The target was a MafI family immunity protein from Chloroflexota. Its binding site was a mostly helical surface, with some loop residues, where acidic side chains mixed with aromatic and small ones.

Target sequence: MILTRQTVSDKLLEYLNQHITLADLVDWAENTFVDGVLEPDEDVDLLNDILGYLAAADTAQFPLTWDVCADFLDKLGVKVQVVAVRQAS

The binder was a nanobody (VHH), numbered here sequentially along the chain, and it started as: QVQLVETGGGLVQPGGSLRLSCTASGFTFDKSWMNWVRQAPGKGLEWLSGINDDGSNTYYADSVKGRFTISRDNAKNTLYLQMNSLQPDDTAVYFCAKLTPFQIRHLDRGPGGIWGQGTQVTVSS

Predicted starting complex, target first:
Amino acid sequence: MILTRQTVSDKLLEYLNQHITLADLVDWAENTFVDGVLEPDEDVDLLNDILGYLAAADTAQFPLTWDVCADFLDKLGVKVQVVAVRQAS
Amino acid sequence: QVQLVETGGGLVQPGGSLRLSCTASGFTFDKSWMNWVRQAPGKGLEWLSGINDDGSNTYYADSVKGRFTISRDNAKNTLYLQMNSLQPDDTAVYFCAKLTPFQIRHLDRGPGGIWGQGTQVTVSS
Repeated sequence: MILTRQTVSDKLLEYLNQHITLADLVDWAENTFVDGVLEPDEDVDLLNDILGYLAAADTAQFPLTWDVCADFLDKLGVKVQVVAVRQAS
Repeated sequence: QVQLVETGGGLVQPGGSLRLSCTASGFTFDKSWMNWVRQAPGKGLEWLSGINDDGSNTYYADSVKGRFTISRDNAKNTLYLQMNSLQPDDTAVYFCAKLTPFQIRHLDRGPGGIWGQGTQVTVSS
């Protein structure tokens, strides 16, 4: 697997959109941290730090909160805006 | 040349305080997650605390939570550990290390990462 900022942000968004579980994300991150091949122009330190966190995010010590997710997405070049539509009453 | 150098260790009485410093060179410190790890005499490595790249998130082992405070000054490429309420069982060599949370989970297997040489802290009457 070739790793880019988009590869990591897409997987994190799959989790946030509830298409995969936290356990799926953690497992993916662990396998990717071990087996992934970074594209030559990518920021190795950034991607490794994010993957390293995600691979331990099922622990109480390293919780995957919204604030952490938003920080990671921003560093990966993804601007996230929450849009809510009021239901008609 | 990649290097981490710890300073500030020494002898302190029980209940005392010390502040450790770690100066980094040869890598991009302000993009790195940093940690403190200790090794007591005859014991394995114990992760104590971690901090993300800009200091916005800090993490602590239960054994030191409330007594130790990690911080960083990215302009000086320096990591700090403020240690309060020190007790004899805090006696150890204290290491500064660049490690991810995954590497922290696997310290007993030779985790990789970048490590300093350590500084001795002795808490004794």

Every structure and effect below was computed, not measured, by predicting each complex and comparing the interfaces.

The first mutant, W33I+R105A, was predicted to impair binding relative to the start. Trp33 in CDR1 had rested against the target's Asp49, Tyr53 and Phe72, and Arg105 in CDR3 against its Thr59. Both replacements removed side-chain surface, which may have cost packing, but the mutant could not be placed reliably and neither could be blamed alone.

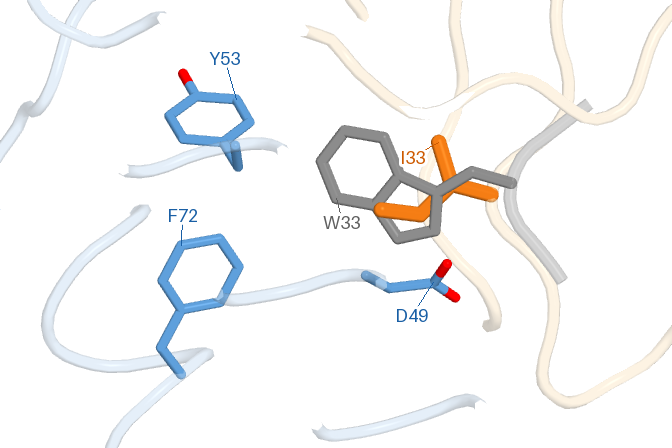
W33I beside target Asp49, Tyr53 and Phe72, with the old side chain in gray, the new one in orange and target residues in blue. These views use one predicted model apiece and draw its polar contacts as dashes; the text follows the consensus of the predictions, so the two can differ.

With F102K, the modelled interaction got weaker. Phe102 in CDR3 had lain against target Glu30, Phe33, Gly52 and Ala55, its backbone hydrogen-bonded to that of Gly52. The lysine mutant gave no trustworthy pose. Perhaps a slim, flexible chain filled this patch less well than the ring, despite a charge that complemented Glu30.

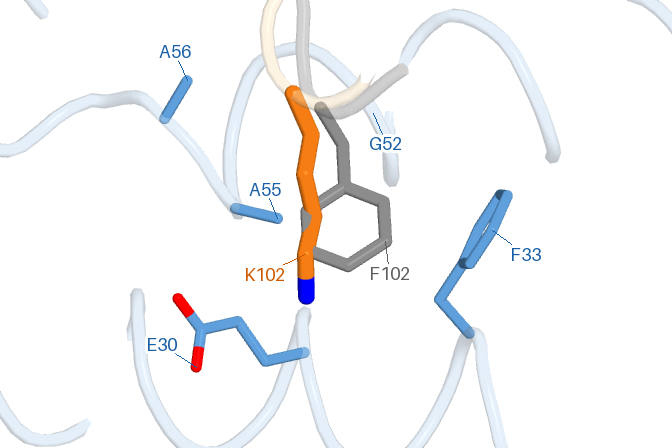
F102K with target Glu30, Phe33, Gly52 and Ala55.

I104M weakened the modelled interaction. The CDR3 isoleucine had packed against target Phe62, and where methionine would sit was uncertain. Both are hydrophobic, so the stiffer, branched shape of isoleucine may have mattered.

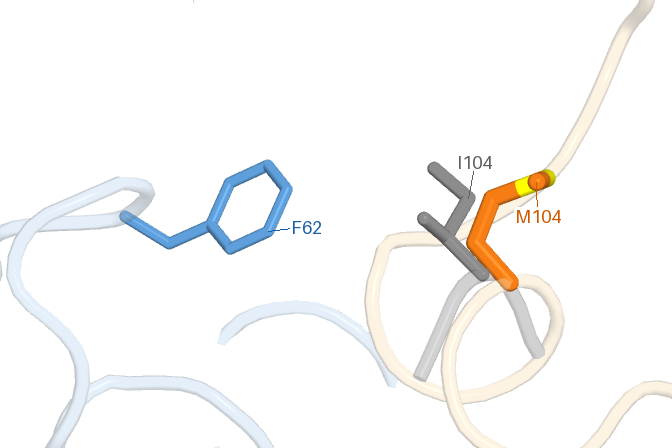
I104M next to target Phe62.

K31R+S32N left predicted binding about the same. In CDR1, Arg31 kept the salt bridge that lysine had made to target Asp43, while Asn32 hydrogen-bonded to target Asp45 where serine had only grazed Asp49. Binder Arg105 also picked up target Ala56. The added contacts brought no clear benefit, and the starting design remained the current lead.

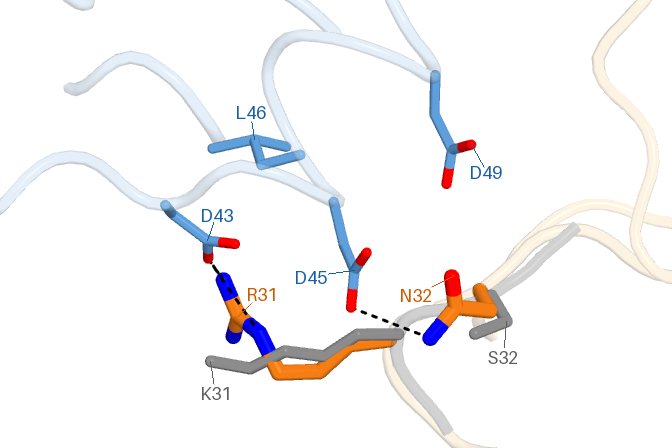
K31R+S32N near target Asp43, Asp45 and Asp49.

F102R was predicted to improve binding and became the current lead. Arginine preserved the packing against target Glu30, Phe33, Gly52 and Ala55, along with the backbone hydrogen bond, and added a salt bridge to Glu30. Binder Arg105 also gained contact with target Ala56. The flat guanidinium group probably supplied both packing surface and charge, a combination that lysine's small amine tip offers less well.

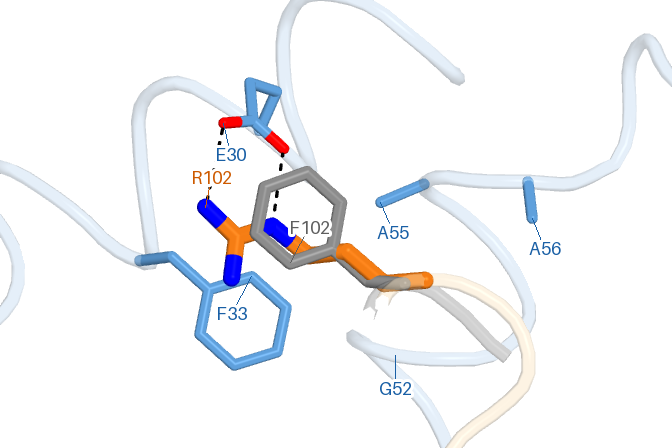
F102R among target Glu30, Phe33, Gly52 and Ala55.

On that background, K31N+W33Y made the modelled interaction much weaker. Binder Lys31 had paired with target Asp43, and Trp33 had leaned on target Tyr53. Asparagine cannot form a salt bridge, and tyrosine offers a smaller ring with a polar hydroxyl, but no dependable structure emerged to suggest which mattered.

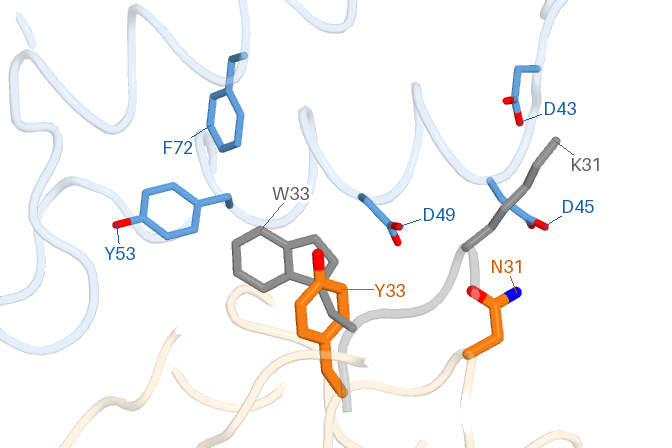
K31N+W33Y with target Asp43, Asp49, Tyr53 and Phe72.

Y59E+R105L was predicted to impair binding severely. Tyr59 in CDR2 had packed against target Tyr53 and Phe62. In the current lead, Arg105 formed a salt bridge to target Asp58, hydrogen-bonded to the Ala55 backbone and touched Ala56 and Thr59. The mutant's pose was unresolved, but trading a ring for an acid while removing a positive charge plausibly suited this acidic site poorly.

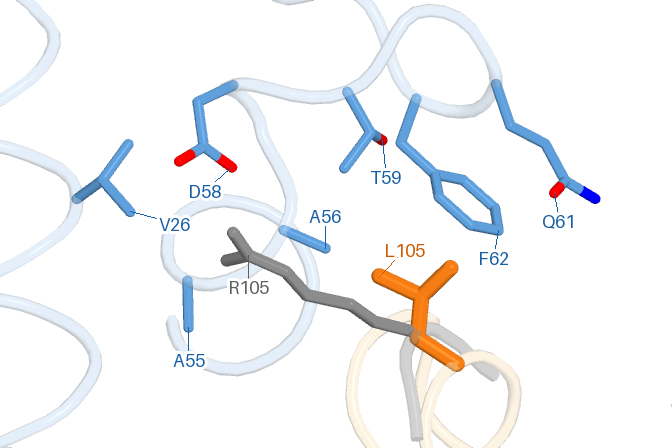
R105L with target Ala55, Ala56, Asp58 and Thr59.

For K31R+R102H, the modelled interaction got far weaker. Binder Arg31 still paired with target Asp43. His102 held on to target Phe33, Gly52 and Ala55 and to the backbone hydrogen bond, but lost both the packing and the salt bridge with Glu30. That loss was a plausible cause, although R102H was not tested alone.

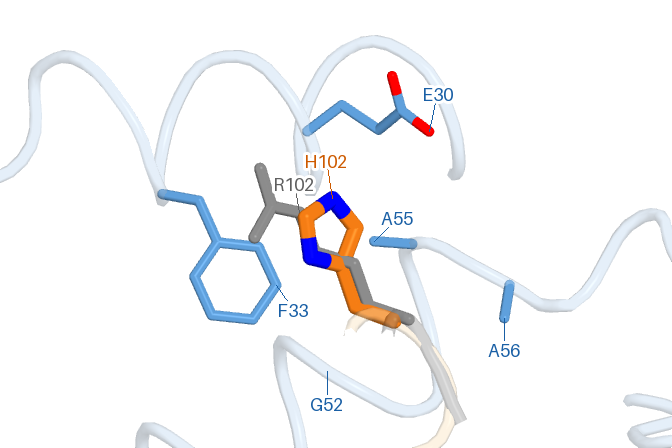
R102H beside target Glu30, Phe33, Gly52 and Ala55.

S32N by itself made no real difference to predicted binding. The binder exchanged a glancing contact with target Asp49 for packing against Asp45. As with the earlier double mutant, asparagine seemed merely tolerated here, and it was not kept.

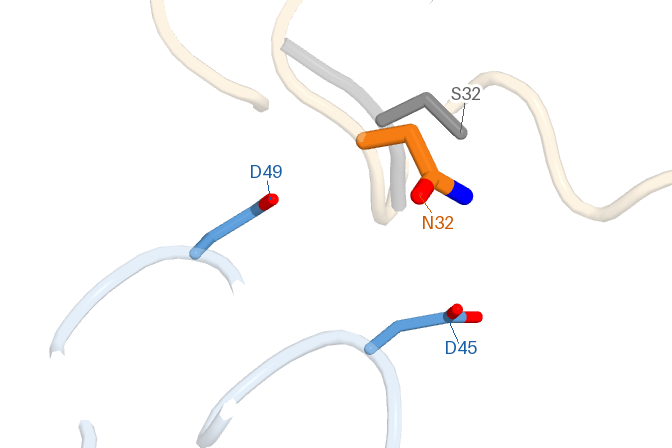
S32N with target Asp45 and Asp49.

Predicted binding fell sharply with I104Y. Isoleucine had sat against target Phe62, and the tyrosine mutant found no convincing placement. Taken with the methionine result, this suggested a spot suited to a compact, branched side chain rather than a longer or bulkier one.

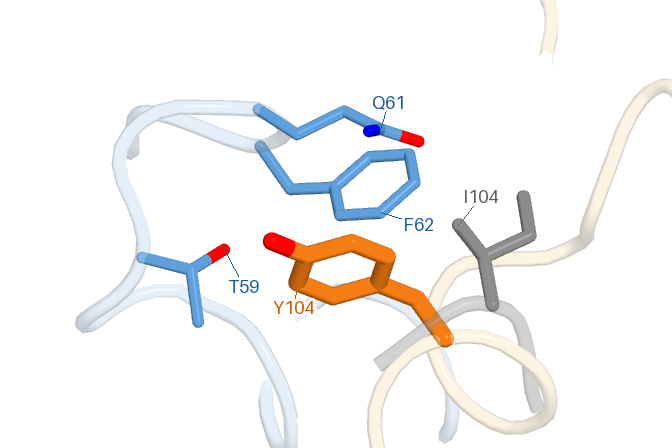
I104Y near target Thr59, Gln61 and Phe62.

N57Q strengthened the modelled interaction and joined F102R in the current lead. Asn57 in CDR2 had made no lasting contact, whereas glutamine, longer by a methylene, just reached target Asp67 and Val68. The extra reach may have helped, though so light a touch explained little.

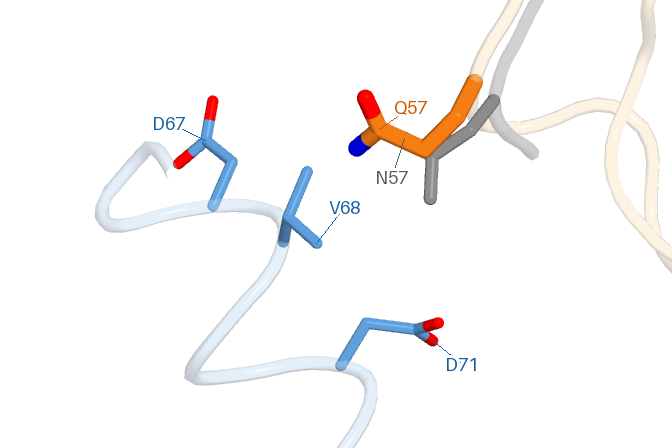
N57Q with target Asp67, Val68 and Asp71.

D53W+R102S was predicted to impair binding greatly. In CDR2, Trp53 gave up the aspartate's salt bridge to target Lys75 and instead lay against Leu46, Asp49, Ile50 and Lys75. Binder Ser102 kept its packing and backbone hydrogen bond with target Gly52 but lost Glu30, Phe33 and Ala55. Salt bridges gained from binder Lys31 to target Asp43 and from binder Asp54 to target Lys75 evidently did not compensate.

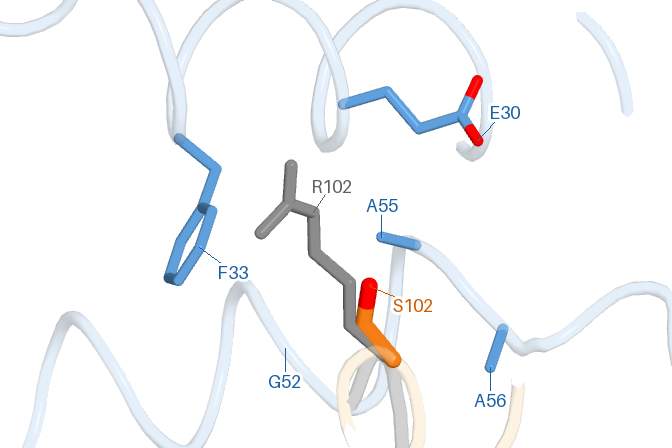
R102S with target Glu30, Phe33, Gly52 and Ala55.

The modelled interaction became much weaker with Y59F+R102K. Binder Tyr59 had contacted target Tyr53 and Phe62, and Arg102 had bridged to target Glu30, but the new contacts could not be assigned with confidence. The result fitted lysine's earlier poor showing at 102, although losing the tyrosine hydroxyl may also have contributed.

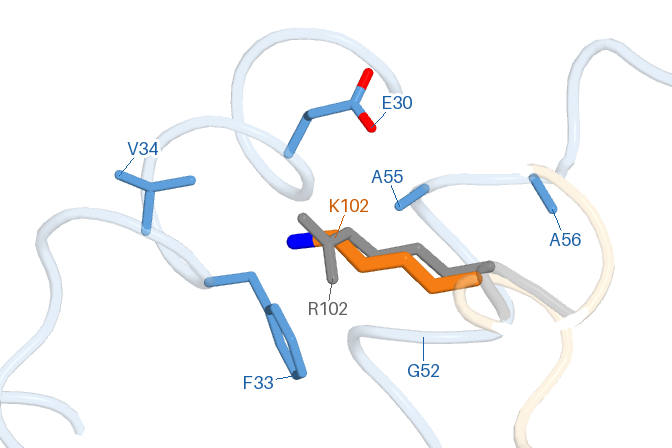
R102K near target Glu30, Phe33, Gly52 and Ala55.

W33F+R105K was predicted to improve binding, and both replacements were carried forward. Binder Phe33 packed against target Phe62, where tryptophan had met Asp49 and Tyr53. Lys105 retained arginine's contacts with target Ala55, Asp58 and Thr59, adding a salt bridge to Glu30 and packing against Ala56. Target Glu30 also gained packing from binder Arg102 and a hydrogen bond from binder His106. This richer polar network may have helped, but its effect could not be separated from that of the new ring.

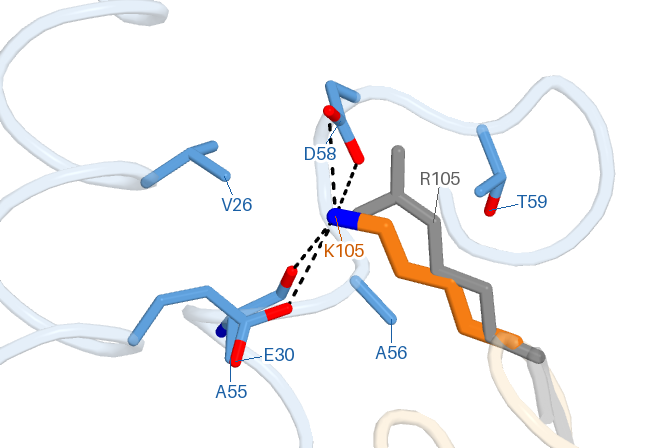
R105K with target Glu30, Ala55, Ala56, Asp58 and Thr59.

With R102I, the modelled interaction was essentially unchanged, so arginine stayed. Isoleucine lost the salt bridge but kept the backbone hydrogen bond and still covered target Glu30, Phe33, Gly52 and Ala55, while binder Thr100 slipped off Gly52. Good packing at 102 thus seemed sufficient here, possibly because binder Lys105 now offered Glu30 another charged partner.

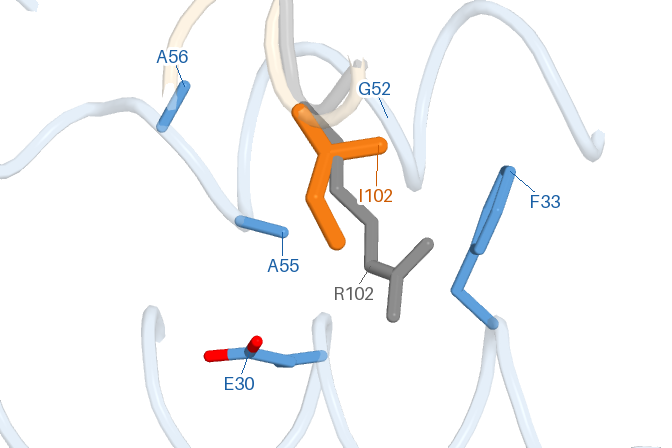
R102I among target Glu30, Phe33, Gly52 and Ala55.

Q103E+G112A made the modelled interaction stronger and was kept. Neither CDR3 position had a stable contact with the target before or after, so the contacts did not explain the gain. An effect on loop shape or stiffness was possible.

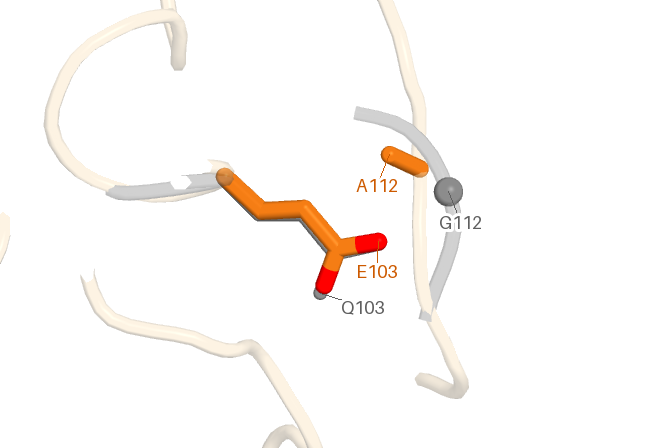
Q103E+G112A, with no target residue close enough to be drawn.

That mutant was the best overall, with predicted binding far better than the start. It carried W33F+N57Q+F102R+Q103E+R105K+G112A, and its interface was modelled with confidence.

Final sequence: QVQLVETGGGLVQPGGSLRLSCTASGFTFDKSFMNWVRQAPGKGLEWLSGINDDGSQTYYADSVKGRFTISRDNAKNTLYLQMNSLQPDDTAVYFCAKLTPREIKHLDRGPAGIWGQGTQVTVSS

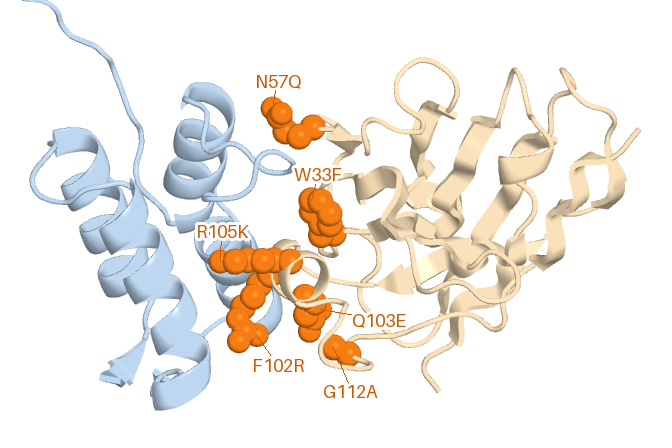
The whole final complex, with the target in pale blue, the binder in pale orange and the side chains that differ from the start as orange spheres.

For this target, the predictions favored a CDR3 that covered the patch around Gly52 and offered positive charge to the nearby acids. Binder Thr100 and Pro101 lay over that glycine, and position 102 hydrogen-bonded to its backbone. The side chain at 102 did best when it also packed against target Glu30, Phe33 and Ala55: arginine beat phenylalanine, and isoleucine matched arginine in the later background. At 105, the preference was for a basic residue, with lysine reaching both Glu30 and Asp58 of the target and binder His106 supporting it at Glu30.

The models also favored hydrophobic packing around target Phe62, supplied by binder Phe33, framework Trp47, Tyr59, Pro101 and Ile104, with Tyr59 also hydrogen-bonding to target Tyr53. At the edge, the best design kept Asp53 paired with target Lys75 and had glutamine at 57. The clearest things to avoid were lysine at 102 and methionine or tyrosine at 104. Histidine or serine at 102, uncharged residues at 105, isoleucine or tyrosine at 33, and loss of Tyr59 or of the charges at 31 and 53 also accompanied weaker predicted binding, but these were tested only in double mutants.